The binder, a nanobody, covers a mostly helical surface on a winged helix-turn-helix transcriptional regulator from Micromonospora. Numbering runs sequentially along each chain.

Target sequence: MTTDEKVLTLMARPRWRDEPPTAGELADRLGLPTDTVSTALQQLAADGKVRRVGEAFNGAWTWAPGKEQ

Starting binder sequence: QVQLQESGGGLVQPGGSLRLSCAASGRTSSSDVWSWFRQAPGKEREFVAVAGWGGGFTFYADSVQGRFTVSRDDAKNTVYLQMNSLKPEDTAVYYCAIDDGRSPTLEFPYWGQGTQVTVSS

Predicted structure:
Amino acid sequence: MTTDEKVLTLMARPRWRDEPPTAGELADRLGLPTDTVSTALQQLAADGKVRRVGEAFNGAWTWAPGKEQ
Amino acid sequence: QVQLQESGGGLVQPGGSLRLSCAASGRTSSSDVWSWFRQAPGKEREFVAVAGWGGGFTFYADSVQGRFTVSRDDAKNTVYLQMNSLKPEDTAVYYCAIDDGRSPTLEFPYWGQGTQVTVSS
């Protein structure tokens, strides 16, 4: 699986639906550097596959899967 | 405790279509994430598609985007992969897998035995 595929598949878990994750939370569970996952999320957002939806208490962006347009 | 069985594979000409099914027995949940993988001879197993919770979240590997569609029938405890515009490069054993969300890491604890898809003239 590519990094993008791992990120999207992990985000498909329902636990994130009401608690959108940060790049750090996803990276921790994937065993990847946070910068690697942050870069993947930015590219996925450019491709319309995820969207930034908010900020966590520490100021980090939170992300959700993109919906069909 | 969950057992997965793929079916619907076979031989098809380029440009043809097949519909794969993956039926689960044992305990499953609507919260499970279902995925399709494939493995061609001499290659590593690769991701194909995911069907997330609620059926509204899906995504596909770039190589199959626009040609394959994943769907779920939770009442039948089954996931489907509709494969259209098949190419010889799609020849592989196709596996379904479930992520039950219990591991803190990304893991697929349950796998089917696979179904062969062959696309050839």
């Amino acid at each position: 699986m590519t990094t993008d595929e791992k990120v999207l598949t992990l985000m498909a878990r329902p636990r994130w639906r009401d608690e959108p994750p940060t790049a750090g939370e996803l990276a921790d569970r994937l065993g990847l550097p946070t910068d690697t996952v942050s870069t993947a999320l930015q590219q996925l957002a450019a491709d319309g596959k995820v969207r930034r939806v908010g900020e966590a208490f520490n100021g980090a962006w939170t992300w959700a899967p993109g919906k069909e347009q | 405790q969950v057992q997965l069985q793929e079916s619907g594979g076979g031989l098809v000409q380029p440009g043809g279509s097949l519909r794969l099914s993956c039926a689960a027995s044992g305990r499953t949940s609507s919260s499970d994430v279902w995925s399709w993988f494939r493995q061609a001879p001499g290659k590593e197993r690769e991701f194909v598609a995911v069907a997330g919770w609620g059926g509204g979240f899906t995504f596909y590997a770039d190589s199959v985007q626009g040609r394959f569609t994943v769907s779920r029938d939770d009442a039948k405890n089954t996931v489907y992969l509709q494969m259209n515009s098949l190419k010889p490069e799609d020849t592989a054993v196709y596996y379904c897998a479930i992520d039950d969300g219990r591991s803190p890491t990304l893991e697929f604890p349950y796998w089917g035995q696979g179904t062969q898809v062959t696309v050839s003239s």

The middle of this surface is a greasy patch built from the target's Leu8, Ala12 and Pro65, with Thr9 and Leu30 nearby. Charge surrounds it: Arg13 and Arg17 on one side, Glu5, Lys6 and Lys49 on others. In the starting design, binder residues Phe57, Phe59 and Leu106 lie on the greasy part, Trp53 covers Pro14 and Arg17, and Asp99 and Asp62 form salt bridges with Arg13 and Lys49.

The structures and the binding outcomes here are all computational estimates, and none has been measured. Whether any of these designs really binds is unknown. A variant replaces the parent only if it is predicted to bind better; otherwise the next trial starts from the same parent.

## Trial 1: CDR1, CDR2 and CDR3 together

Problem: The mutations are Val33→Thr/Phe59→His/Asp99→Thr/Leu106→Lys. In the parent, Val33 touches the target's Ala12 and Arg13, Phe59 covers Glu5, Leu8 and Thr9, Asp99 pairs with Arg13, and Leu106 sits on Lys6, Thr9 and Leu30. True or false: compared with the parent, these mutations change predicted binding very little.

Solution: False; binding is predicted to deteriorate greatly. The model gives no dependable placement, so new contacts cannot be read. One likely factor is charge: the binder loses a negative partner for Arg13 and gains a lysine near the target's Lys6.

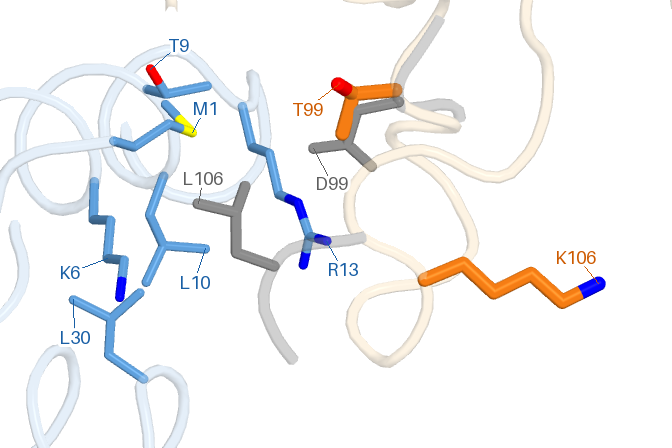
Leu106→Lys and Asp99→Thr laid onto the earlier design's pose, near the target's Lys6, Thr9, Arg13 and Leu30, with old side chains gray, new ones orange and target residues blue. Dashes in these pictures mark polar contacts in a single prediction; the text goes by what most predictions agree on, which may be fewer bonds.

## Trial 2: Positions 57 and 103

Problem: The mutations are Phe57→Leu/Ser103→Asp. Phe57 packs against the target's Leu8, Ala12 and Pro65, while the backbone of Ser103 hydrogen-bonds to Arg13. Is the pair expected to increase the affinity of the binder for the target?

Solution: No; a clear decrease is expected. Leu57 keeps only Pro65, and the binder's Phe59 loses Glu5 and Thr9. Asp103 keeps the backbone hydrogen bond. The contacts do not settle which change matters more.

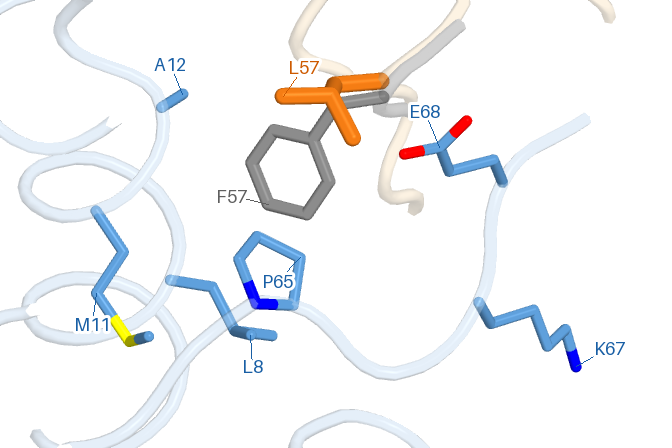
Phe57→Leu beside the target's Leu8, Ala12 and Pro65.

## Trial 3: Around the CDR3 acid

Problem: The mutations are Val50→Ile/Asp99→Gln/Gly101→Asn/Pro104→Ile. Asp99 holds the salt bridge to the target's Arg13; the other three make only marginal contacts. Is this variant predicted to be a stronger binder?

Solution: No, it is predicted to be plainly weaker. Gln99 hydrogen-bonds to Arg13 and to the backbone of Thr9, and Ile50 gains packing on Thr9 and Ala12. A likely reason for the loss is that neutral glutamine cannot replace the charge pairing with Arg13.

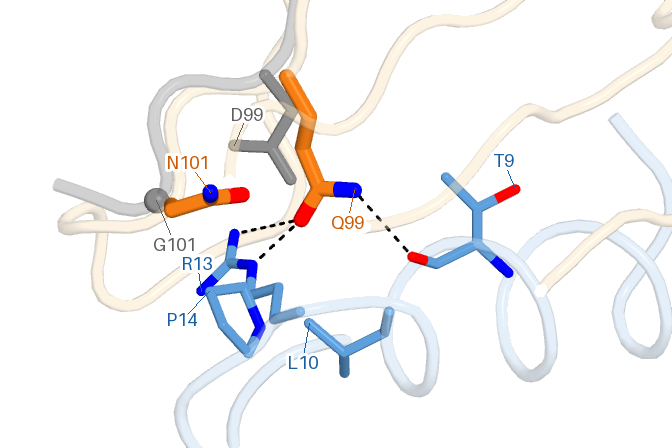
Asp99→Gln and Gly101→Asn near the target's Thr9, Arg13 and Pro14.

## Trial 4: The CDR2 tryptophan

Problem: The mutations are Trp53→Tyr/Gly101→Asp. Trp53 packs against the target's Pro14 and Arg17, and Gly101 just grazes Arg13. True or false: predicted binding hardly changes.

Solution: False; binding is predicted to weaken clearly. Tyr53 keeps Pro14 but loses Arg17, even though Asp101 now packs on Arg13 and Pro14. Tyrosine's smaller aromatic surface may be part of the cause.

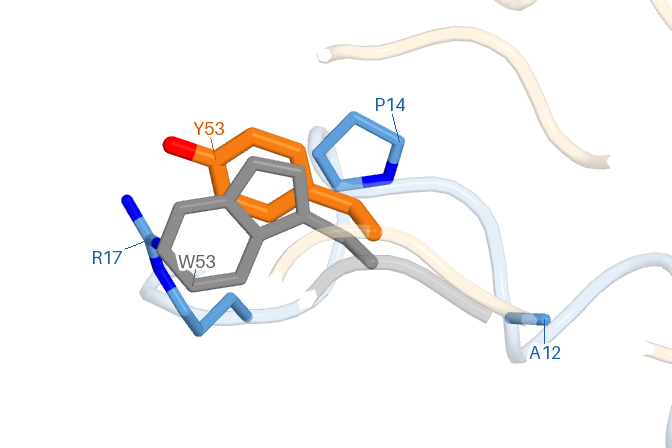
Trp53→Tyr near the target's Pro14 and Arg17.

## Trial 5: A larger greasy residue at 106

Problem: The mutations are Ser103→Asn/Leu106→Phe. Ser103 offers a backbone hydrogen bond to the target's Arg13, and Leu106 packs on Lys6, Thr9 and Leu30. Is an increase in affinity expected?

Solution: No; a clear decrease is expected. Yet Phe106 adds Met1 and Leu10 to its contacts, plus a backbone hydrogen bond with Arg29, and Asn103 keeps its own bond. Elsewhere the binder's Phe57 loses Leu8 and Phe59 loses Glu5. The contacts do not clearly explain the result.

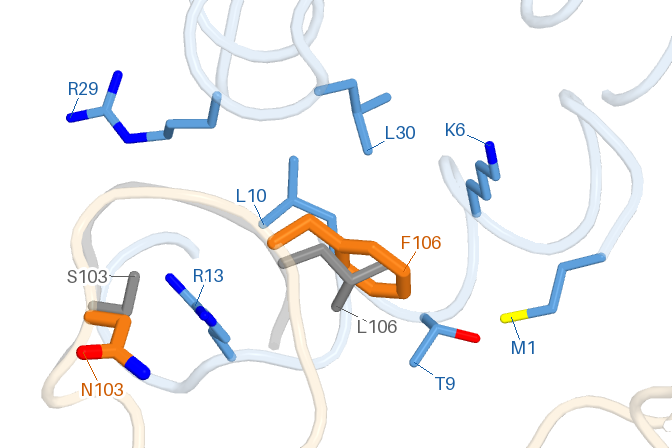
Leu106→Phe and Ser103→Asn near the target's Lys6, Leu10, Arg13 and Leu30.

## Trial 6: Two CDR2 phenylalanines

Problem: The mutations are Phe57→Ile/Phe59→Leu. Phe57 covers the target's Leu8, Ala12 and Pro65; Phe59 covers Glu5, Leu8 and Thr9. Is the double variant predicted to bind more strongly?

Solution: No, it is predicted to be a plainly weaker binder. Ile57 gives up Leu8, while Leu59 exchanges Thr9 for Lys49. The loss of aromatic surface at 59 may contribute, though the pair cannot be separated.

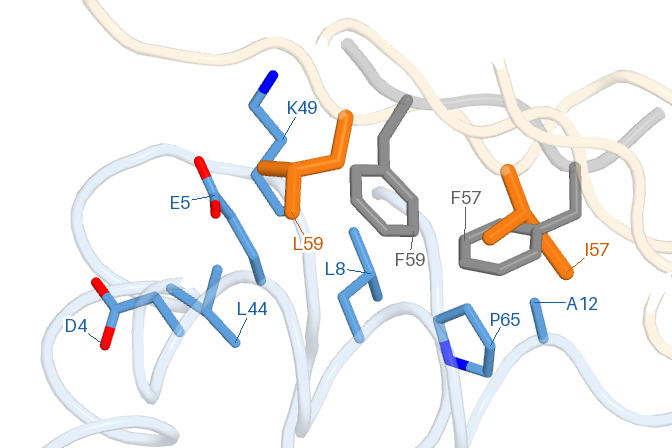
Phe59→Leu and Phe57→Ile beside the target's Glu5, Leu8, Lys49 and Pro65.

## Trial 7: Polar residues in CDR3

Problem: The mutations are Phe57→Ile/Gly101→Trp/Leu106→Gln/Phe108→His. Phe57 and Leu106 pack as before, Phe108 lies on the target's Thr9, and Gly101 grazes Arg13. True or false: the predicted change in binding is very small.

Solution: False; a severe loss is predicted, and no reliable pose emerges to show new contacts. Gln106 and His108 probably suit this greasy contact less well than the residues they replace.

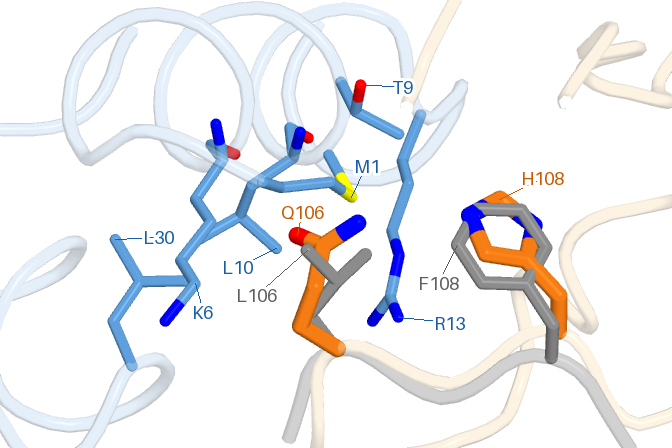
Leu106→Gln and Phe108→His near the target's Met1, Lys6, Thr9 and Leu30.

## Trial 8: A small residue at 57

Problem: The mutations are Phe57→Ala/Thr105→Glu. Phe57 packs on the target's Leu8, Ala12 and Pro65; the backbone of Thr105 hydrogen-bonds to Arg13. Is greater affinity expected?

Solution: Yes, a clear increase is expected, and both mutations join the parent. Ala57 touches only Ala12, but the binder's Trp53 gains a backbone hydrogen bond with Ala12, Val50 packs on Thr9, and Phe59 reaches Pro65. Glu105 keeps the backbone bond. Perhaps the smaller side chain lets its neighbors sit closer.

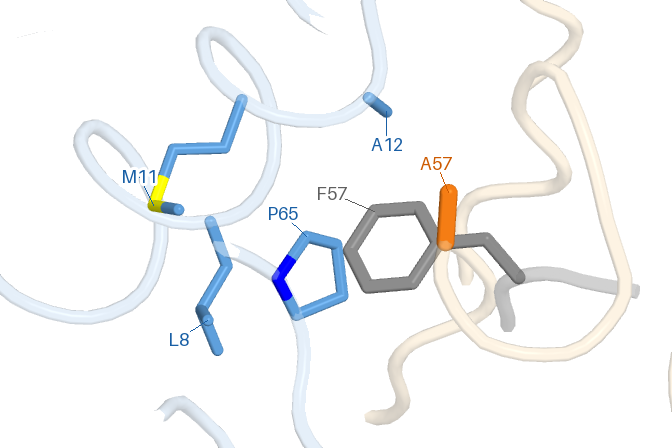
Phe57→Ala beside the target's Leu8, Ala12 and Pro65.

## Trial 9: Larger side chains at 59 and 99

Problem: The mutations are Phe59→Trp/Asp99→Glu. Phe59 now packs on the target's Leu8 and Pro65, and Asp99 pairs with Arg13. Is this variant predicted to be a stronger binder?

Solution: Yes, plainly stronger, and it becomes the parent. Trp59 spreads over Leu8, Met11, Ala12, Lys49, Pro65 and Gln69, and its side chain hydrogen-bonds to the backbone of Lys49. Glu99 keeps the salt bridge and adds Thr9. The wider aromatic surface and the retained charge both fit the gain, but neither is isolated.

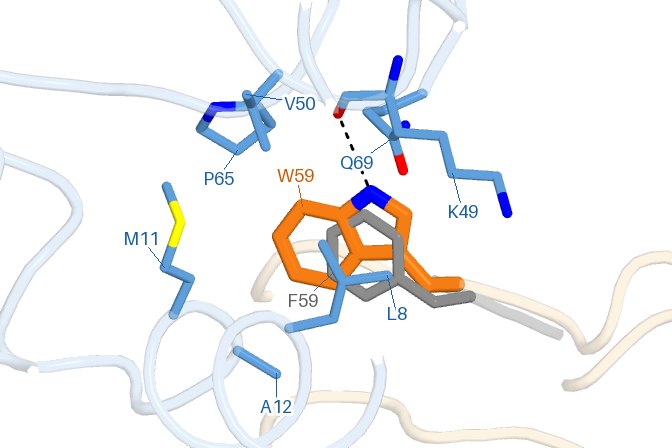
Phe59→Trp near the target's Leu8, Met11, Lys49 and Pro65.

## Trial 10: Two glutamines in CDR2

Problem: The mutations are Thr58→Gln/Trp59→Gln. Thr58 barely meets the target's Gln69, whereas Trp59 makes the broad contact just described. True or false: predicted binding stays about the same.

Solution: False; binding is predicted to fall sharply. Gln59 keeps Leu8 and the hydrogen bond to Lys49's backbone but loses the rest, and Gln58 only brushes Glu68. The lost aromatic surface is the likely reason.

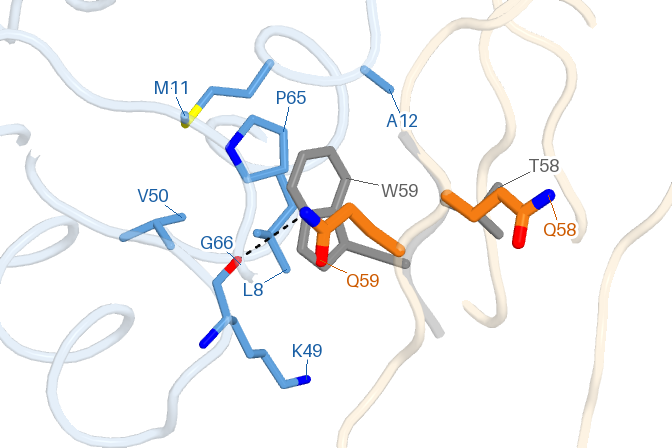
Trp59→Gln and Thr58→Gln near the target's Leu8, Met11, Ala12 and Lys49.

## Trial 11: Reversing a charge

Problem: The mutations are Glu99→Arg/Leu106→Ile. Glu99 pairs with the target's Arg13 and packs on Thr9. Leu106 packs on Lys6, Thr9, Leu10 and Leu30, with a backbone hydrogen bond to Arg29. Is the affinity expected to rise?

Solution: No; a large decrease is expected, with no trustworthy pose to inspect. Arg99 would place positive charge near Arg13, and the two should repel.

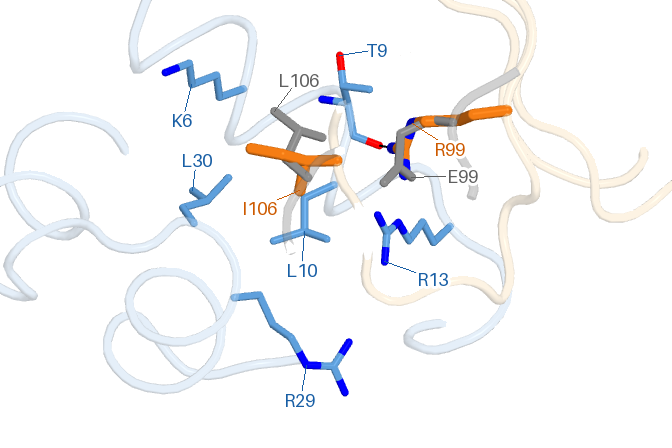
Leu106→Ile and Glu99→Arg near the target's Thr9, Arg13, Arg29 and Leu30.

## Trial 12: Phenylalanine at 57

Problem: The mutations are Ala57→Phe/Leu106→Ile. Ala57 packs lightly on the target's Pro65, and Leu106 holds the contacts listed in the previous trial. Is this variant predicted to be a stronger binder?

Solution: No, it is predicted to be far weaker. Phe57 gains Arg17, but Ile106 keeps only Leu10 and Leu30, losing its backbone bond with Arg29. The binder's Asp62 also comes close to the target's Asp47, a like charge that may add to the penalty.

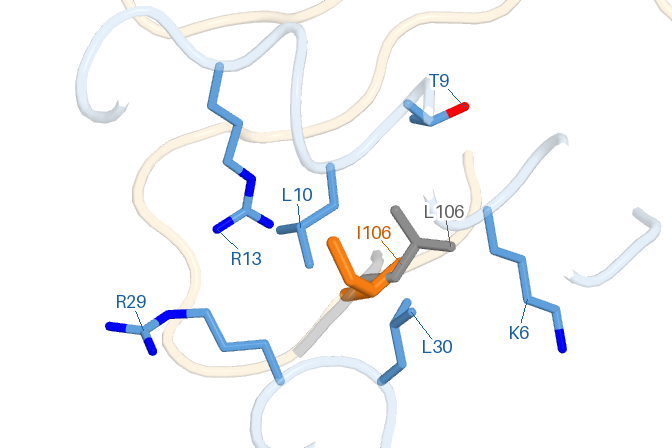
Leu106→Ile near the target's Lys6, Thr9, Leu10 and Leu30.

## Trial 13: The base of CDR2

Problem: The mutations are Val50→Asn/Gly52→Trp. Val50 packs on the target's Thr9, and Gly52 skims Ala12 and Pro14. True or false: these mutations leave predicted binding almost unchanged.

Solution: False; a large deterioration is predicted. Trp52 packs on Ala12, but Asn50 makes only faint contacts, Glu99 loses Thr9, and Leu106 loses Leu10. Polar asparagine is probably a poorer match than valine here.

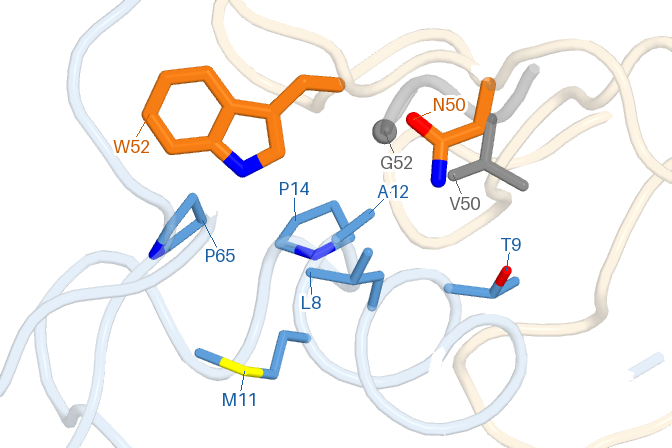
Gly52→Trp and Val50→Asn near the target's Thr9, Ala12 and Pro14.

## Trial 14: The rim of the interface

Problem: The mutations are Ser31→Ile/Gly55→Leu/Gly56→Asn/Glu105→Thr. The first three positions make only slight contacts, with the target's Pro14, Arg17 and Ala12 respectively. Glu105 has a backbone hydrogen bond to Arg13. Is an increase in affinity expected?

Solution: Yes, a clear increase is expected, and all four mutations enter the parent. Thr105, the starting residue, keeps the backbone bond. Ile31 and Leu55 make no lasting target contact, Asn56 grazes Pro65, and the binder's Asp32 now packs on Pro14. These small shifts do not explain the gain.

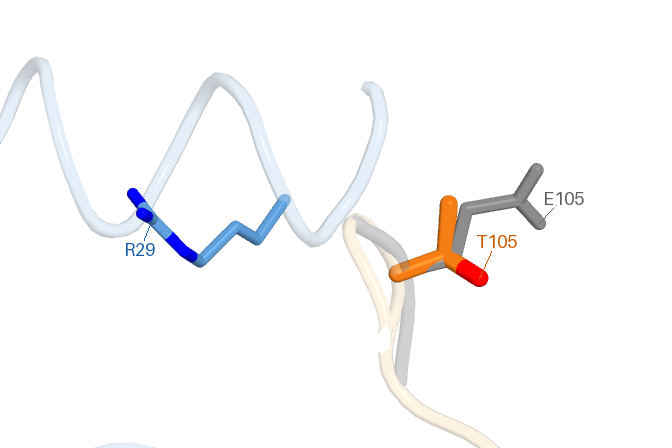
Glu105→Thr near the target's Arg29.

## Trial 15: Four contact positions

Problem: The mutations are Val33→Gln/Trp53→Tyr/Gly101→Glu/Leu106→Trp. Val33 packs on the target's Ala12 and Arg13, and Gly101 has a backbone hydrogen bond to Arg13. Trp53 spans Ala12 to Arg17 and Pro65, and bonds to the backbones of Met11 and Ala12. Leu106 is unchanged. Does this variant look like a stronger binder?

Solution: No, a far weaker one is predicted, and the pose is too uncertain to read. Tyrosine's smaller aromatic surface at 53 is one plausible cause among four.

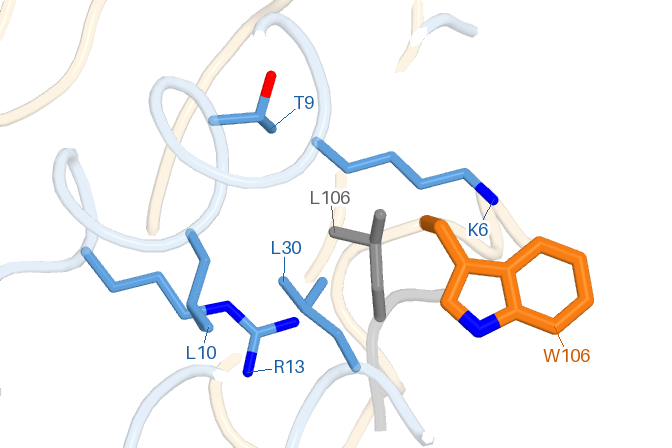
Leu106→Trp near the target's Lys6, Thr9, Leu10 and Leu30.

## Trial 16: Positions 52 and 106

Problem: The mutations are Gly52→Asn/Leu106→Met. Gly52 just touches the target's Ala12, and Leu106 packs on Lys6, Thr9, Leu10 and Leu30. True or false: predicted binding shifts very little.

Solution: False; it is predicted to drop sharply. With no dependable pose, the contacts offer no explanation, and the two mutations cannot be separated.

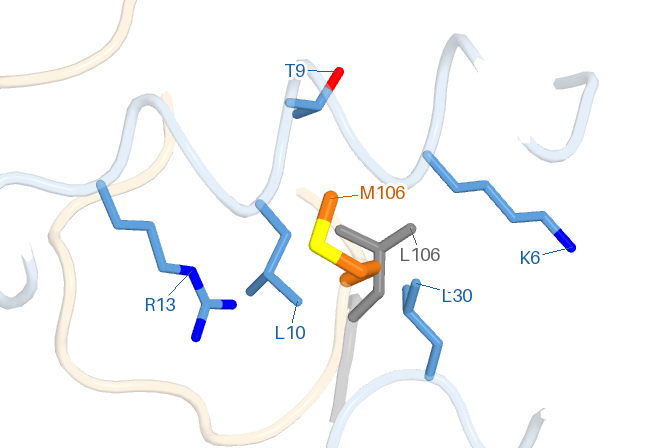
Leu106→Met near the target's Lys6, Thr9, Leu10 and Leu30.

## Trial 17: Branched residues in CDR3

Problem: The mutations are Thr105→Ile/Leu106→Val. Thr105 gives a backbone hydrogen bond to the target's Arg13; Leu106 has its packing and its backbone bond with Arg29. Is higher affinity expected?

Solution: No; a clear decrease is expected. Ile105 keeps its bond, but Val106 loses Lys6 and the bond with Arg29. Valine's smaller side chain may reach less of the surface.

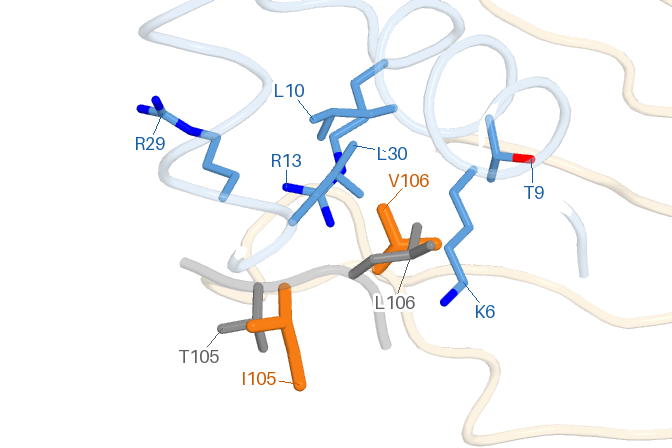
Leu106→Val and Thr105→Ile near the target's Lys6, Arg13, Arg29 and Leu30.

## Trial 18: Bulkier residues in CDR2

Problem: The mutations are Gly52→Thr/Ala57→Val. Gly52 brushes the target's Ala12, and Ala57 brushes Ala12 and Pro65. Is the variant predicted to be a stronger binder?

Solution: No, it is predicted to be much weaker. Thr52 packs on Ala12 and Val57 on Pro65, but the binder's Trp53 loses its packing on Ala12 and its hydrogen bonds to Met11 and Ala12. The added bulk may disturb the loop.

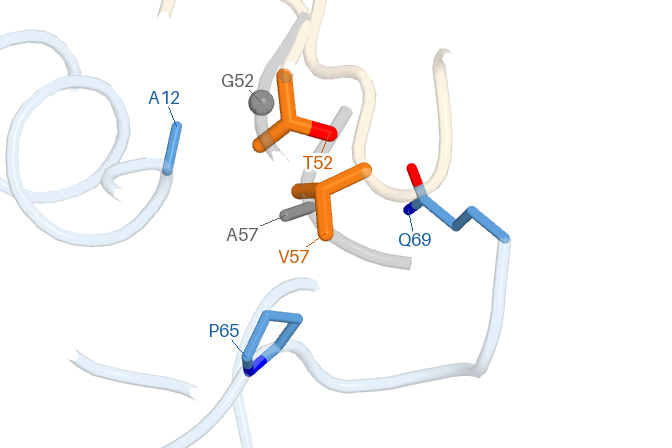
Ala57→Val and Gly52→Thr near the target's Ala12 and Pro65.

## Trial 19: Proline at 57

Problem: The mutations are Asp32→Asn/Ala57→Pro/Asp100→Thr/Thr105→Glu. Asp32 packs on the target's Pro14, Ala57 grazes Ala12 and Pro65, and Asp100 and Thr105 hydrogen-bond to Arg13 through their backbones. True or false: predicted binding barely moves.

Solution: False; a large loss is predicted. Pro57 packs on Ala12 and Pro65, but Trp53 again loses Ala12 and both hydrogen bonds, and Thr100 loses contact altogether. Proline's rigidity may contribute.

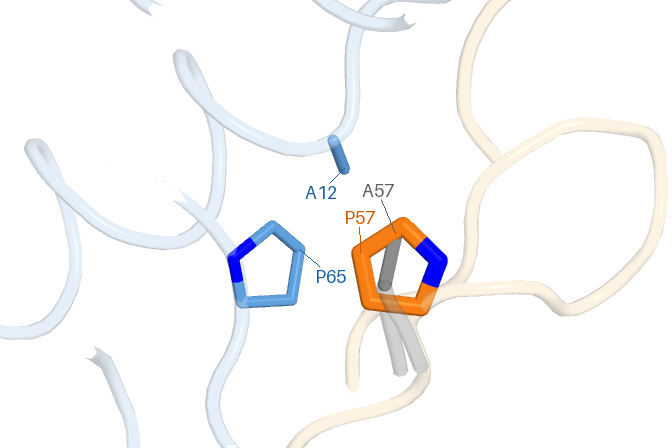
Ala57→Pro near the target's Ala12 and Pro65.

## The final design

The best design is the parent set in Trial 14, predicted to bind far better than the start. It differs by Ser31→Ile, Gly55→Leu, Gly56→Asn, Phe57→Ala, Phe59→Trp and Asp99→Glu.

Final binder sequence: QVQLQESGGGLVQPGGSLRLSCAASGRTSSIDVWSWFRQAPGKEREFVAVAGWGLNATWYADSVQGRFTVSRDDAKNTVYLQMNSLKPEDTAVYYCAIEDGRSPTLEFPYWGQGTQVTVSS

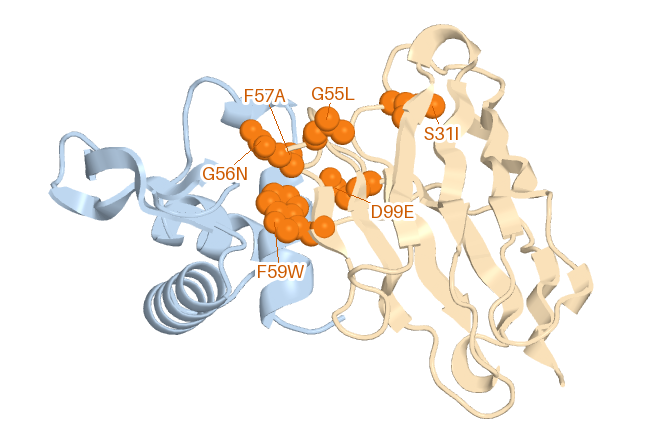
The whole final complex, with the target pale blue, the binder pale orange and the side chains that differ from the start shown as orange spheres.

## What this target wants from a binder

The predictions favor a broad aromatic at binder position 59, where tryptophan covers the target's Leu8, Met11, Ala12 and Pro65; histidine, leucine and glutamine all appear in weaker variants. They favor tryptophan at 53 too, since tyrosine accompanies a loss both times. At 99 they favor an acid facing Arg13, with glutamate in the better design, and neutral or positive residues are best avoided.

Leucine is the safest choice at 106: seven replacements, greasy and polar, all sit in weaker variants, though never alone. Small residues look best at 52 and 57, with glycine and alanine the ones kept. Glycine at 101 and valine at 33 and 50 are also worth keeping, with less certainty, because their replacements always came with other mutations. Position 105 is more tolerant, as threonine and glutamate both occur in improved designs while holding the backbone bond to Arg13.

Extra contacts alone are a poor guide: several variants gain packing and are still predicted to bind less well.